# Side-chain replacements in a nanobody against a DUF309 protein

The site on this target, a DUF309 domain-containing protein from unclassified Ignavibacteria, posed a mixed chemical problem. Its helices and loops placed hydrophobic side chains beside amides and charges of both signs, so a binder had to cover nonpolar surface without leaving polar groups unpaired. All structures and binding effects described here came from computation, and none was measured.

Target sequence: MEESEQFVKAVDQFNNADFFTAHDSFEELWSDCRTDGRDFLQGLVQLSVGMFHLISGNFKGAVSQLSKSVEKLERFTPKFSEIDVFYVVSKVKNLIFEIEDFQKNDESKSLKELITYFIFPIKYQKENHYGDKDN

Starting nanobody (VHH) sequence: QVQLQESGGGLVQPGGSLRLSCAASGSTNNLLIMGWYRQTPGNQRELVATILINGKAEYADSLKGRFTISRENAENTVYLQMNSLKPEDTAIYYCKYVKLVTYLGVEDYWGQGTQVTVSS

Predicted structure:
């Protein structure tokens, strides 16, 4: 399987907030995968499903799937398949906390605010973070 | 790109009713919030009602009990049922959709507006 092409497409779909399509794409990669990376792909499927539930207003379903995604993805920290897994897991954990806080205090926040402040990309690991342009 | 088209406006007598609709076309995934705003000459657009993708609705305080917002997600359409209309409800009514575009944020889309006139 050409992991880079089909995988990059699935990541792009996720990063463009097309979570339903992203979950389909990751699930197809998962079903074809016969390596140790199969559980990593399952984690990304669960992440995509969790995000879809979130933007659909199903907060219980979102927390459930996002929590399962953390359990799968933590095994692949800090980096796997060029992905900064530590970053993704950290962002998912923070998002779970914020969804649960939103549910307790939904009068003080809006769904728009939750999504716009806490949505995040599946991020590739950078080899050199300190270049001339960065610092 | 999302295009919005309002319909259902018109002339009505005080105490009457109208139902506005707004349909989205184009890239209609992730329409998180749909809403209605209205504008009178010389004033800024004011919120009438919003409705989230999960059906939770909020209304401007002065309009509670007279106006009802609803949405049909399968058709990407939002409705505003306006009852017990008063002359002060005369305005151009605009629909607004908020779409989640990327992890970087949302985009707002506005309709062209539909005139509602309440007069004897």
């Amino acid at each position: 399987m050409e992991e880079s092409e089909q995988f990059v497409k699935a990541v792009d779909q996720f990063n463009n907030a097309d979570f339903f399509t992203a979950h389909d794409s990751f699930e197809e990669l998962w079903s074809d995968c016969r390596t140790d990376g199969r559980d990593f792909l399952q984690g990304l499927v669960q992440l995509s499903v969790g995000m879809f539930h979130l933007i659909s207003g199903n907060f219980k379903g979102a927390v459930s799937q996002l929590s399962k995604s953390v359990e799968k993805l933590e095994r692949f920290t800090p980096k796997f398949s060029e992905i900064d897994v530590f970053y993704v897991v950290s962002k998912v954990k923070n998002l779970i906390f914020e969804i649960e806080d939103f549910q307790k205090n939904d009068e003080s926040k809006s769904l728009k605010e939750l999504i716009t402040y806490f949505i995040f990309p599946i991020k590739y690991q950078k080899e050199n973070h300190y270049g001339d342009k960065d610092n | 790109q999302v295009q919005l088209q309002e319909s259902g406006g018109g002339l009505v007598q005080p105490g009457g009713s109208l139902r506005l609709s707004c349909a989205a076309s184009g890239s209609t995934n992730n329409l998180l919030i749909m809403g209605w705003y209205r504008q009178t000459p010389g004033n800024q657009r004011e919120l009438v009602a919003t409705i989230l993708i999960n059906g939770k609705a909020e209304y401007a305080d002065s309009l509670k009990g007279r106006f009802t917002i609803s949405r049909e997600n399968a058709e990407n359409t939002v409705y505003l049922q306006m009852n017990s209309l008063k002359p002060e409800d005369t305005a151009i009514y605009y629909c607004k959709y908020v779409k989640l575009v990327t992890y970087l944020g949302v985009e707002d889309y506005w309709g062209q507006g539909t005139q509602v006139t309440v007069s004897s």

Residues are numbered sequentially along each chain, not by an antibody scheme. Each mutant was made from the working design, the best one up to that point, and compared with it.

## 1. Y103G

Replacing the binder's Tyr103 in CDR3 with glycine sharply decreased predicted affinity. The tyrosine had made a backbone-to-backbone hydrogen bond with target Asn15 and rested against target Asn15, Phe120 and Pro121. The mutant could not be docked with confidence. Glycine offers no side chain to cover that patch and may also have loosened the loop.

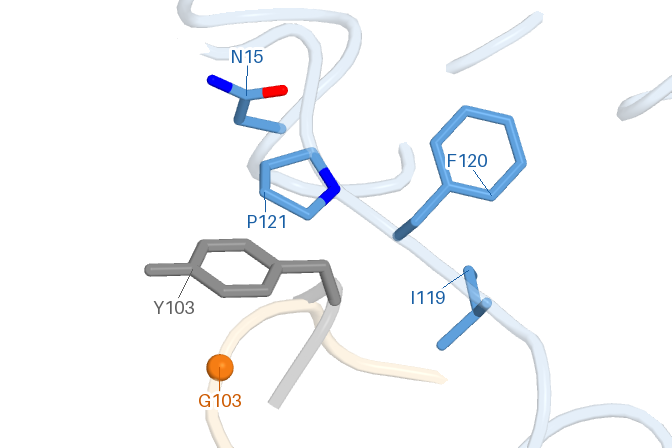
Y103G overlaid on the earlier design's pose near target Asn15, Phe120 and Pro121, with the old side chain in gray, the new in orange and target residues in blue. In every panel, a dashed line is a polar contact in that particular model; a bond that most other predictions lack is treated as absent in the text.

## 2. D108E

D108E, in CDR3, was predicted to weaken binding. The binder's Asp108 had no consistent contact with the target at this stage, and the mutant's placement was uncertain. The contacts did not explain why lengthening the acid by a methylene mattered.

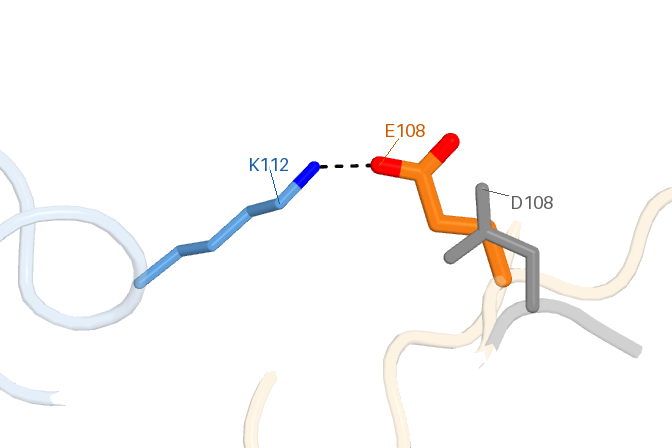
D108E with target Lys112.

## 3. T102H

Predicted affinity decreased with T102H in CDR3. The binder's Thr102 had lain against target Asn16, whereas the histidine mutant found no reliable binding mode. An imidazole ring may have been too bulky for this spot.

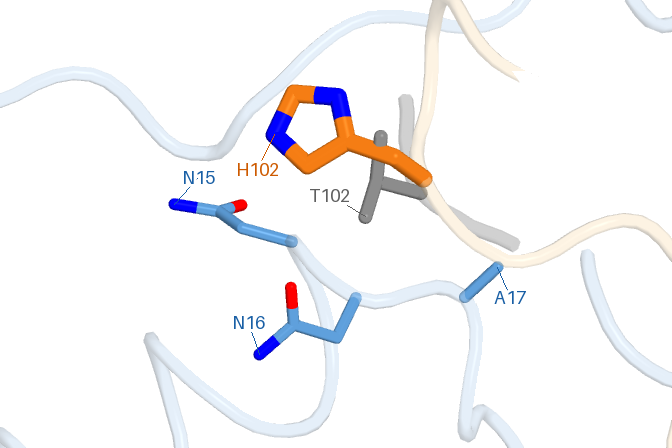
T102H with target Asn15, Asn16 and Ala17.

## 4. N29W

Tryptophan in place of the binder's Asn29, in CDR1, was predicted to weaken binding greatly. The asparagine had only grazed target Ala17, and the mutant had no dependable pose. A large, rigid indole was probably a poor match for the polar loop around target Asp18.

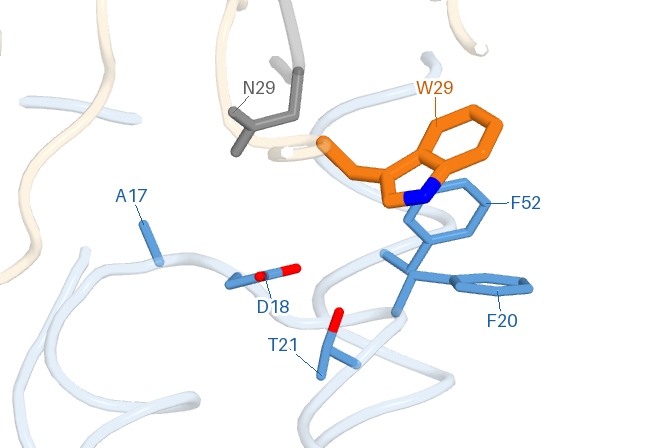
N29W with target Ala17, Asp18, Phe20, Thr21 and Phe52.

## 5. N29R

With N29R in CDR1, predicted affinity increased. Where asparagine had hardly reached the target, arginine hydrogen-bonded to the backbone of target Asn16 and Ala17 and lay against target Asp18. Its long, flexible side chain and hydrogen-bond donors likely suited the loop's carbonyls and nearby negative charge.

Elsewhere, the binder's Val106 settled against target Lys112, and its Glu58 came near the like-charged target Glu107. This mutant became the working design.

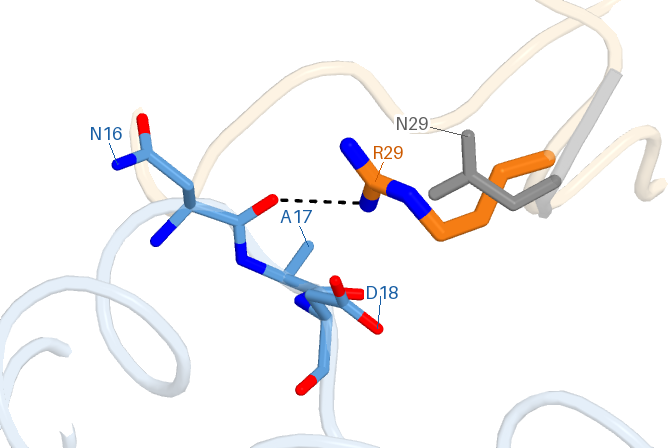
N29R with target Asn16, Ala17 and Asp18.

## 6. R29A

Trimming the binder's new Arg29 to alanine caused a large decrease in predicted affinity. The hydrogen bonds to target Asn16 and Ala17 and the contact with target Asp18 disappeared. A methyl group made no lasting contact, consistent with a need for both reach and donors, so arginine stayed.

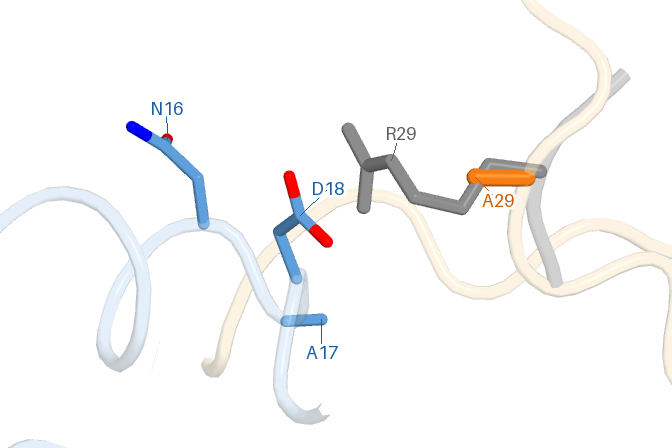
R29A with target Asn16, Ala17 and Asp18.

## 7. V106N

V106N, in CDR3, was predicted to weaken binding substantially. The binder's Val106 had packed against target Lys112, while asparagine instead hydrogen-bonded to target Thr116. The binder's Tyr103 gained contact with target Ile119, its Asn54 left target Gly57, and its Glu58 no longer sat near target Glu107. The new hydrogen bond apparently did not repay the lost packing and the cost of stripping water from an amide.

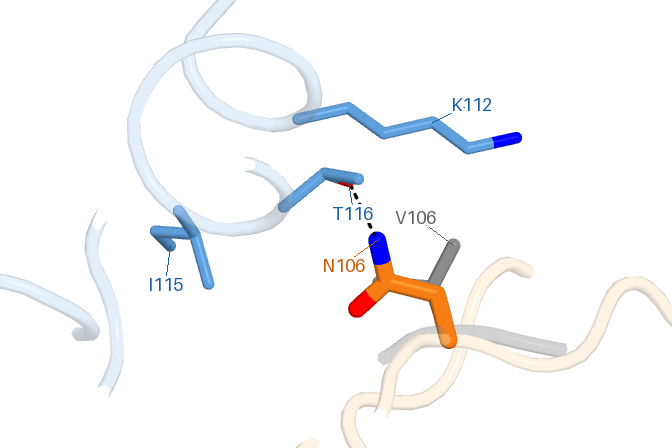
V106N with target Lys112, Ile115 and Thr116.

## 8. D108Q

Predicted affinity decreased steeply with D108Q in CDR3. In the working design, which now carried Arg29, the binder's Asp108 formed a salt bridge with target Lys112. Neutral glutamine could not supply that pairing, and the mutant's pose was unreliable. Since glutamate had also fared poorly in the starting design, length may have mattered as well as charge.

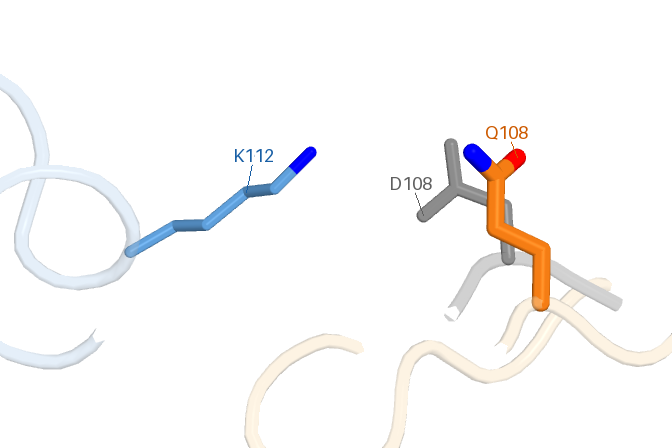
D108Q with target Lys112.

## 9. T102N

The CDR3 replacement T102N was predicted to strengthen binding. The binder's Asn102 rested against target Asn16 just as threonine had, so the contacts did not account for the gain. A compact amide may have fitted this polar spot better than either branched threonine or the larger histidine. Asn102 joined Arg29 in the working design.

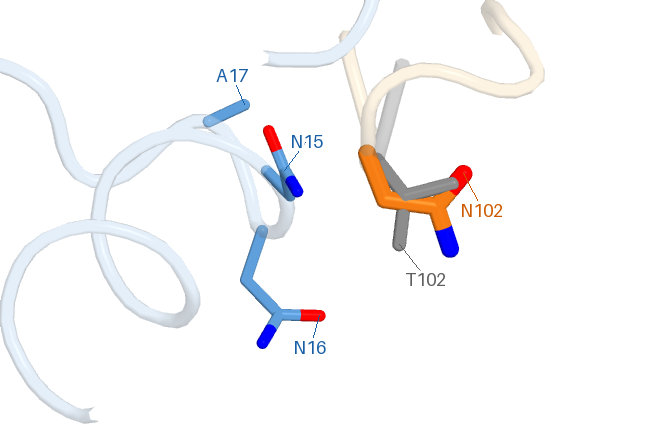
T102N with target Asn15, Asn16 and Ala17.

## 10. L52D

Changing the binder's Leu52 in CDR2 to aspartate increased predicted affinity. Both residues lay against target Leu111, hardly a natural partner for a carboxylate. Elsewhere, the binder's Leu32 lost contact with target Ile55, and its Val106 with target Lys112.

The binder's Lys96 also ceased to sit near target Lys112. Relief of that like-charge repulsion may have helped, though the contacts left the cause unsettled. L52D was carried forward alongside N29R and T102N.

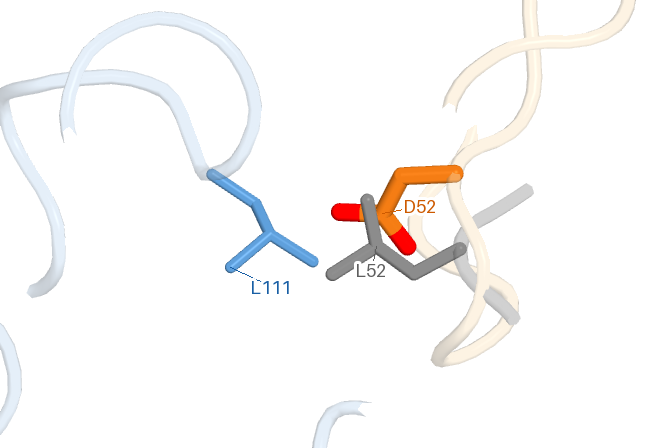
L52D with target Leu111.

## 11. L100K

L100K, in CDR3, brought a large decrease in predicted affinity. The binder's Leu100 had nestled among target Ala17, Ile115 and Ile119, and the lysine mutant could not be placed with confidence. Lysine would probably have buried a charge in this nonpolar patch with nothing to balance it.

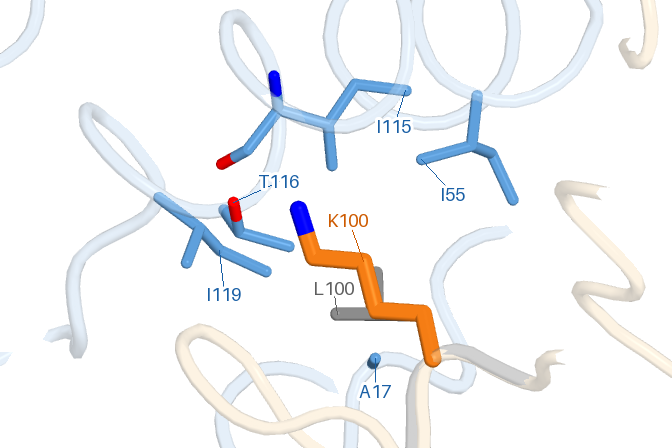
L100K overlaid on the earlier design's pose, with target Ala17, Ile55, Ile115, Thr116 and Ile119.

## 12. N30G

Glycine at the binder's position 30, in CDR1, was predicted to make binding much weaker. Asn30 had hydrogen-bonded to the backbone of target Ala17 while touching target Ile55. No trustworthy pose emerged for the mutant. Removing the side chain likely sacrificed a link between the target's loop and helix, and added flexibility to CDR1.

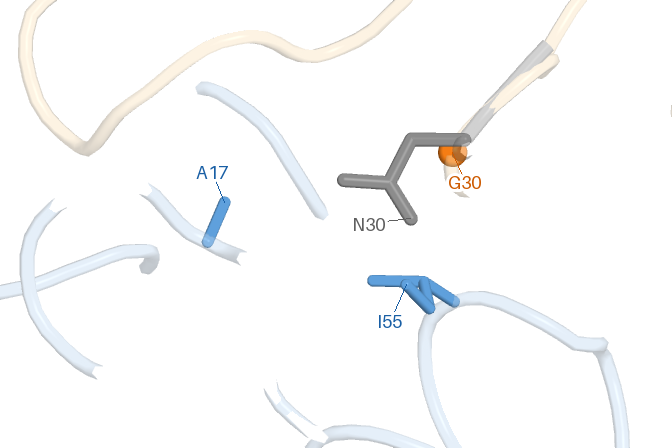
N30G with target Ala17 and Ile55.

## 13. R29P

Predicted affinity decreased markedly when the binder's Arg29 in CDR1 became proline. In this working design, arginine hydrogen-bonded to the backbone of target Asn16 and lay against target Asp18, whereas proline kept no stable contact. Like alanine, it lacked reach and side-chain donors, and its ring may also have constrained the loop.

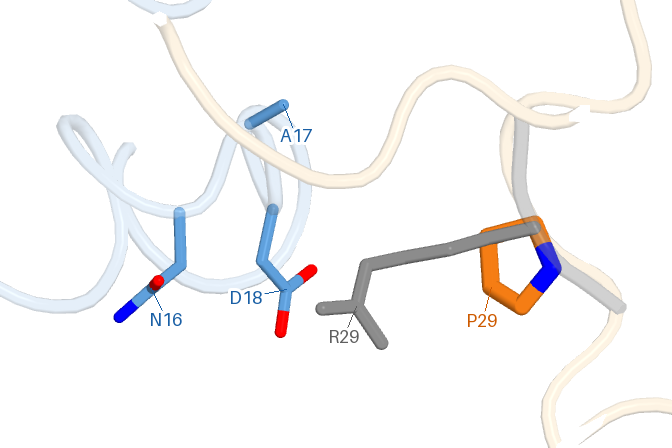
R29P with target Asn16, Ala17 and Asp18.

## 14. L32Y

The CDR1 replacement L32Y was predicted to weaken binding considerably. The binder's Leu32 had sat against target Ile115, and with tyrosine the complex had no well-defined arrangement. A longer, rigid ring with a polar tip may not have fitted the space that leucine filled.

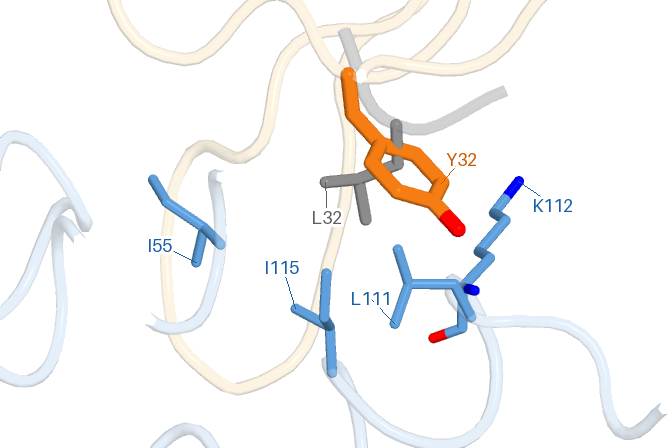
L32Y with target Ile55, Leu111, Lys112 and Ile115.

## 15. Y103F

Removing the hydroxyl of the binder's Tyr103 in CDR3, through Y103F, decreased predicted affinity. Phenylalanine kept the backbone hydrogen bond to target Asn15 and the packing against target Asn15, Phe120 and Pro121. The hydroxyl thus seemed to contribute something that the contacts did not reveal.

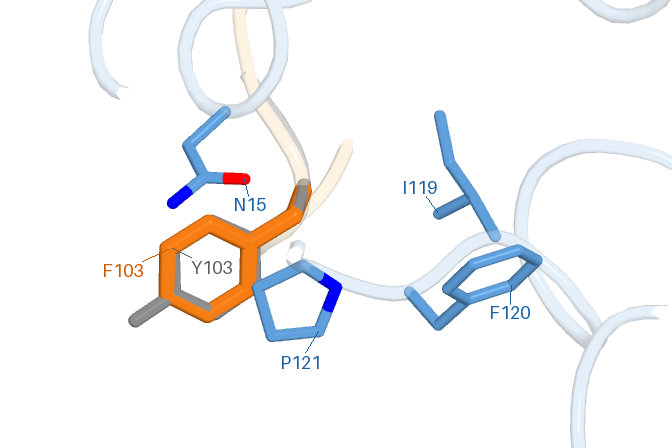
Y103F with target Asn15, Ile119, Phe120 and Pro121.

## 16. Y103I

Isoleucine at the same CDR3 position was predicted to weaken binding. It preserved the tyrosine's contacts, including the backbone hydrogen bond, and also reached target Phe19 and Ile119. The binder's Ile53 gained contact with target Gly57, but its Leu100 lost target Ile115. Touching more residues did not help here, perhaps because the branched side chain shifted CDR3 and disturbed neighboring packing. Tyrosine was retained.

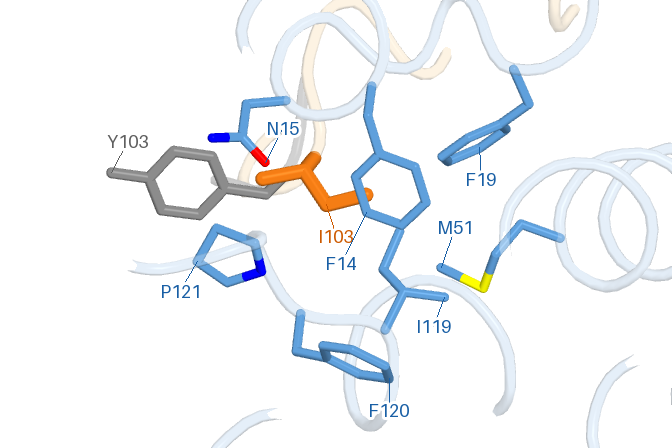
Y103I with target Phe14, Asn15, Phe19, Met51, Ile119, Phe120 and Pro121.

## The resulting design

The best design was N29R+L52D+T102N. It had a confidently modelled interface and was predicted to bind far more strongly than the starting nanobody.

Final sequence: QVQLQESGGGLVQPGGSLRLSCAASGSTRNLLIMGWYRQTPGNQRELVATIDINGKAEYADSLKGRFTISRENAENTVYLQMNSLKPEDTAIYYCKYVKLVNYLGVEDYWGQGTQVTVSS

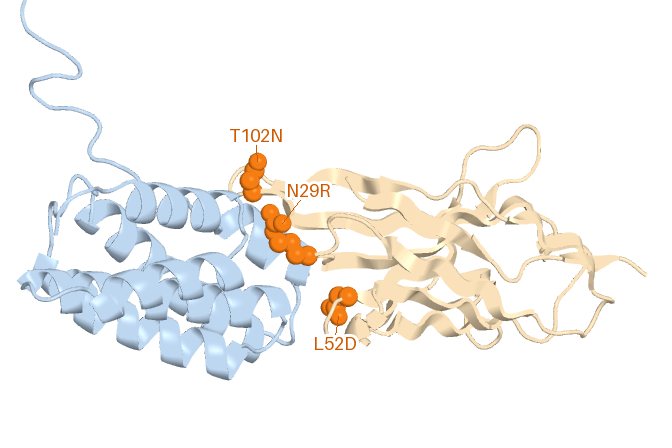
The whole final complex, with the target in pale blue, the binder in pale orange and the side chains that differ from the start as orange spheres.

## What this target wants from a binder

Along the target loop around Ala17, the predictions favored polar side chains of particular sizes. The binder's Arg29 reached the backbone of target Asn16 and lay beside target Asp18, its Asn30 bonded to the backbone of target Ala17, and its compact Asn102 rested on target Asn16.

On the nonpolar surface, they favored leucine at binder positions 32 and 100, covering target Ile115 and, from position 100, target Ala17 and Ile119. At binder position 103, tyrosine outperformed every alternative tried, packing against target Phe120 and Pro121 while its backbone bonded to target Asn15.

Near target Leu111 and Lys112, the predictions favored Asp52, Val106 and Asp108 in the binder, although the latter two were not among the final model's contacts. That model also placed the binder's Ile33 and Val98 on target Lys112, Ile53 on target Ser56 and Leu111, Asn54 on the backbone of target Gly57, and Lys56 in a salt bridge with target Glu107. None of these supporting positions was varied.

The predictions disfavored bulky rings at binder positions 29, 32 and 102, a positive charge at 100, an amide at 106 and a longer side chain at 108. They also argued against cutting back the side chains at 29, 30 and 103, and against assuming that an extra hydrogen bond or a wider spread of contacts would improve a design.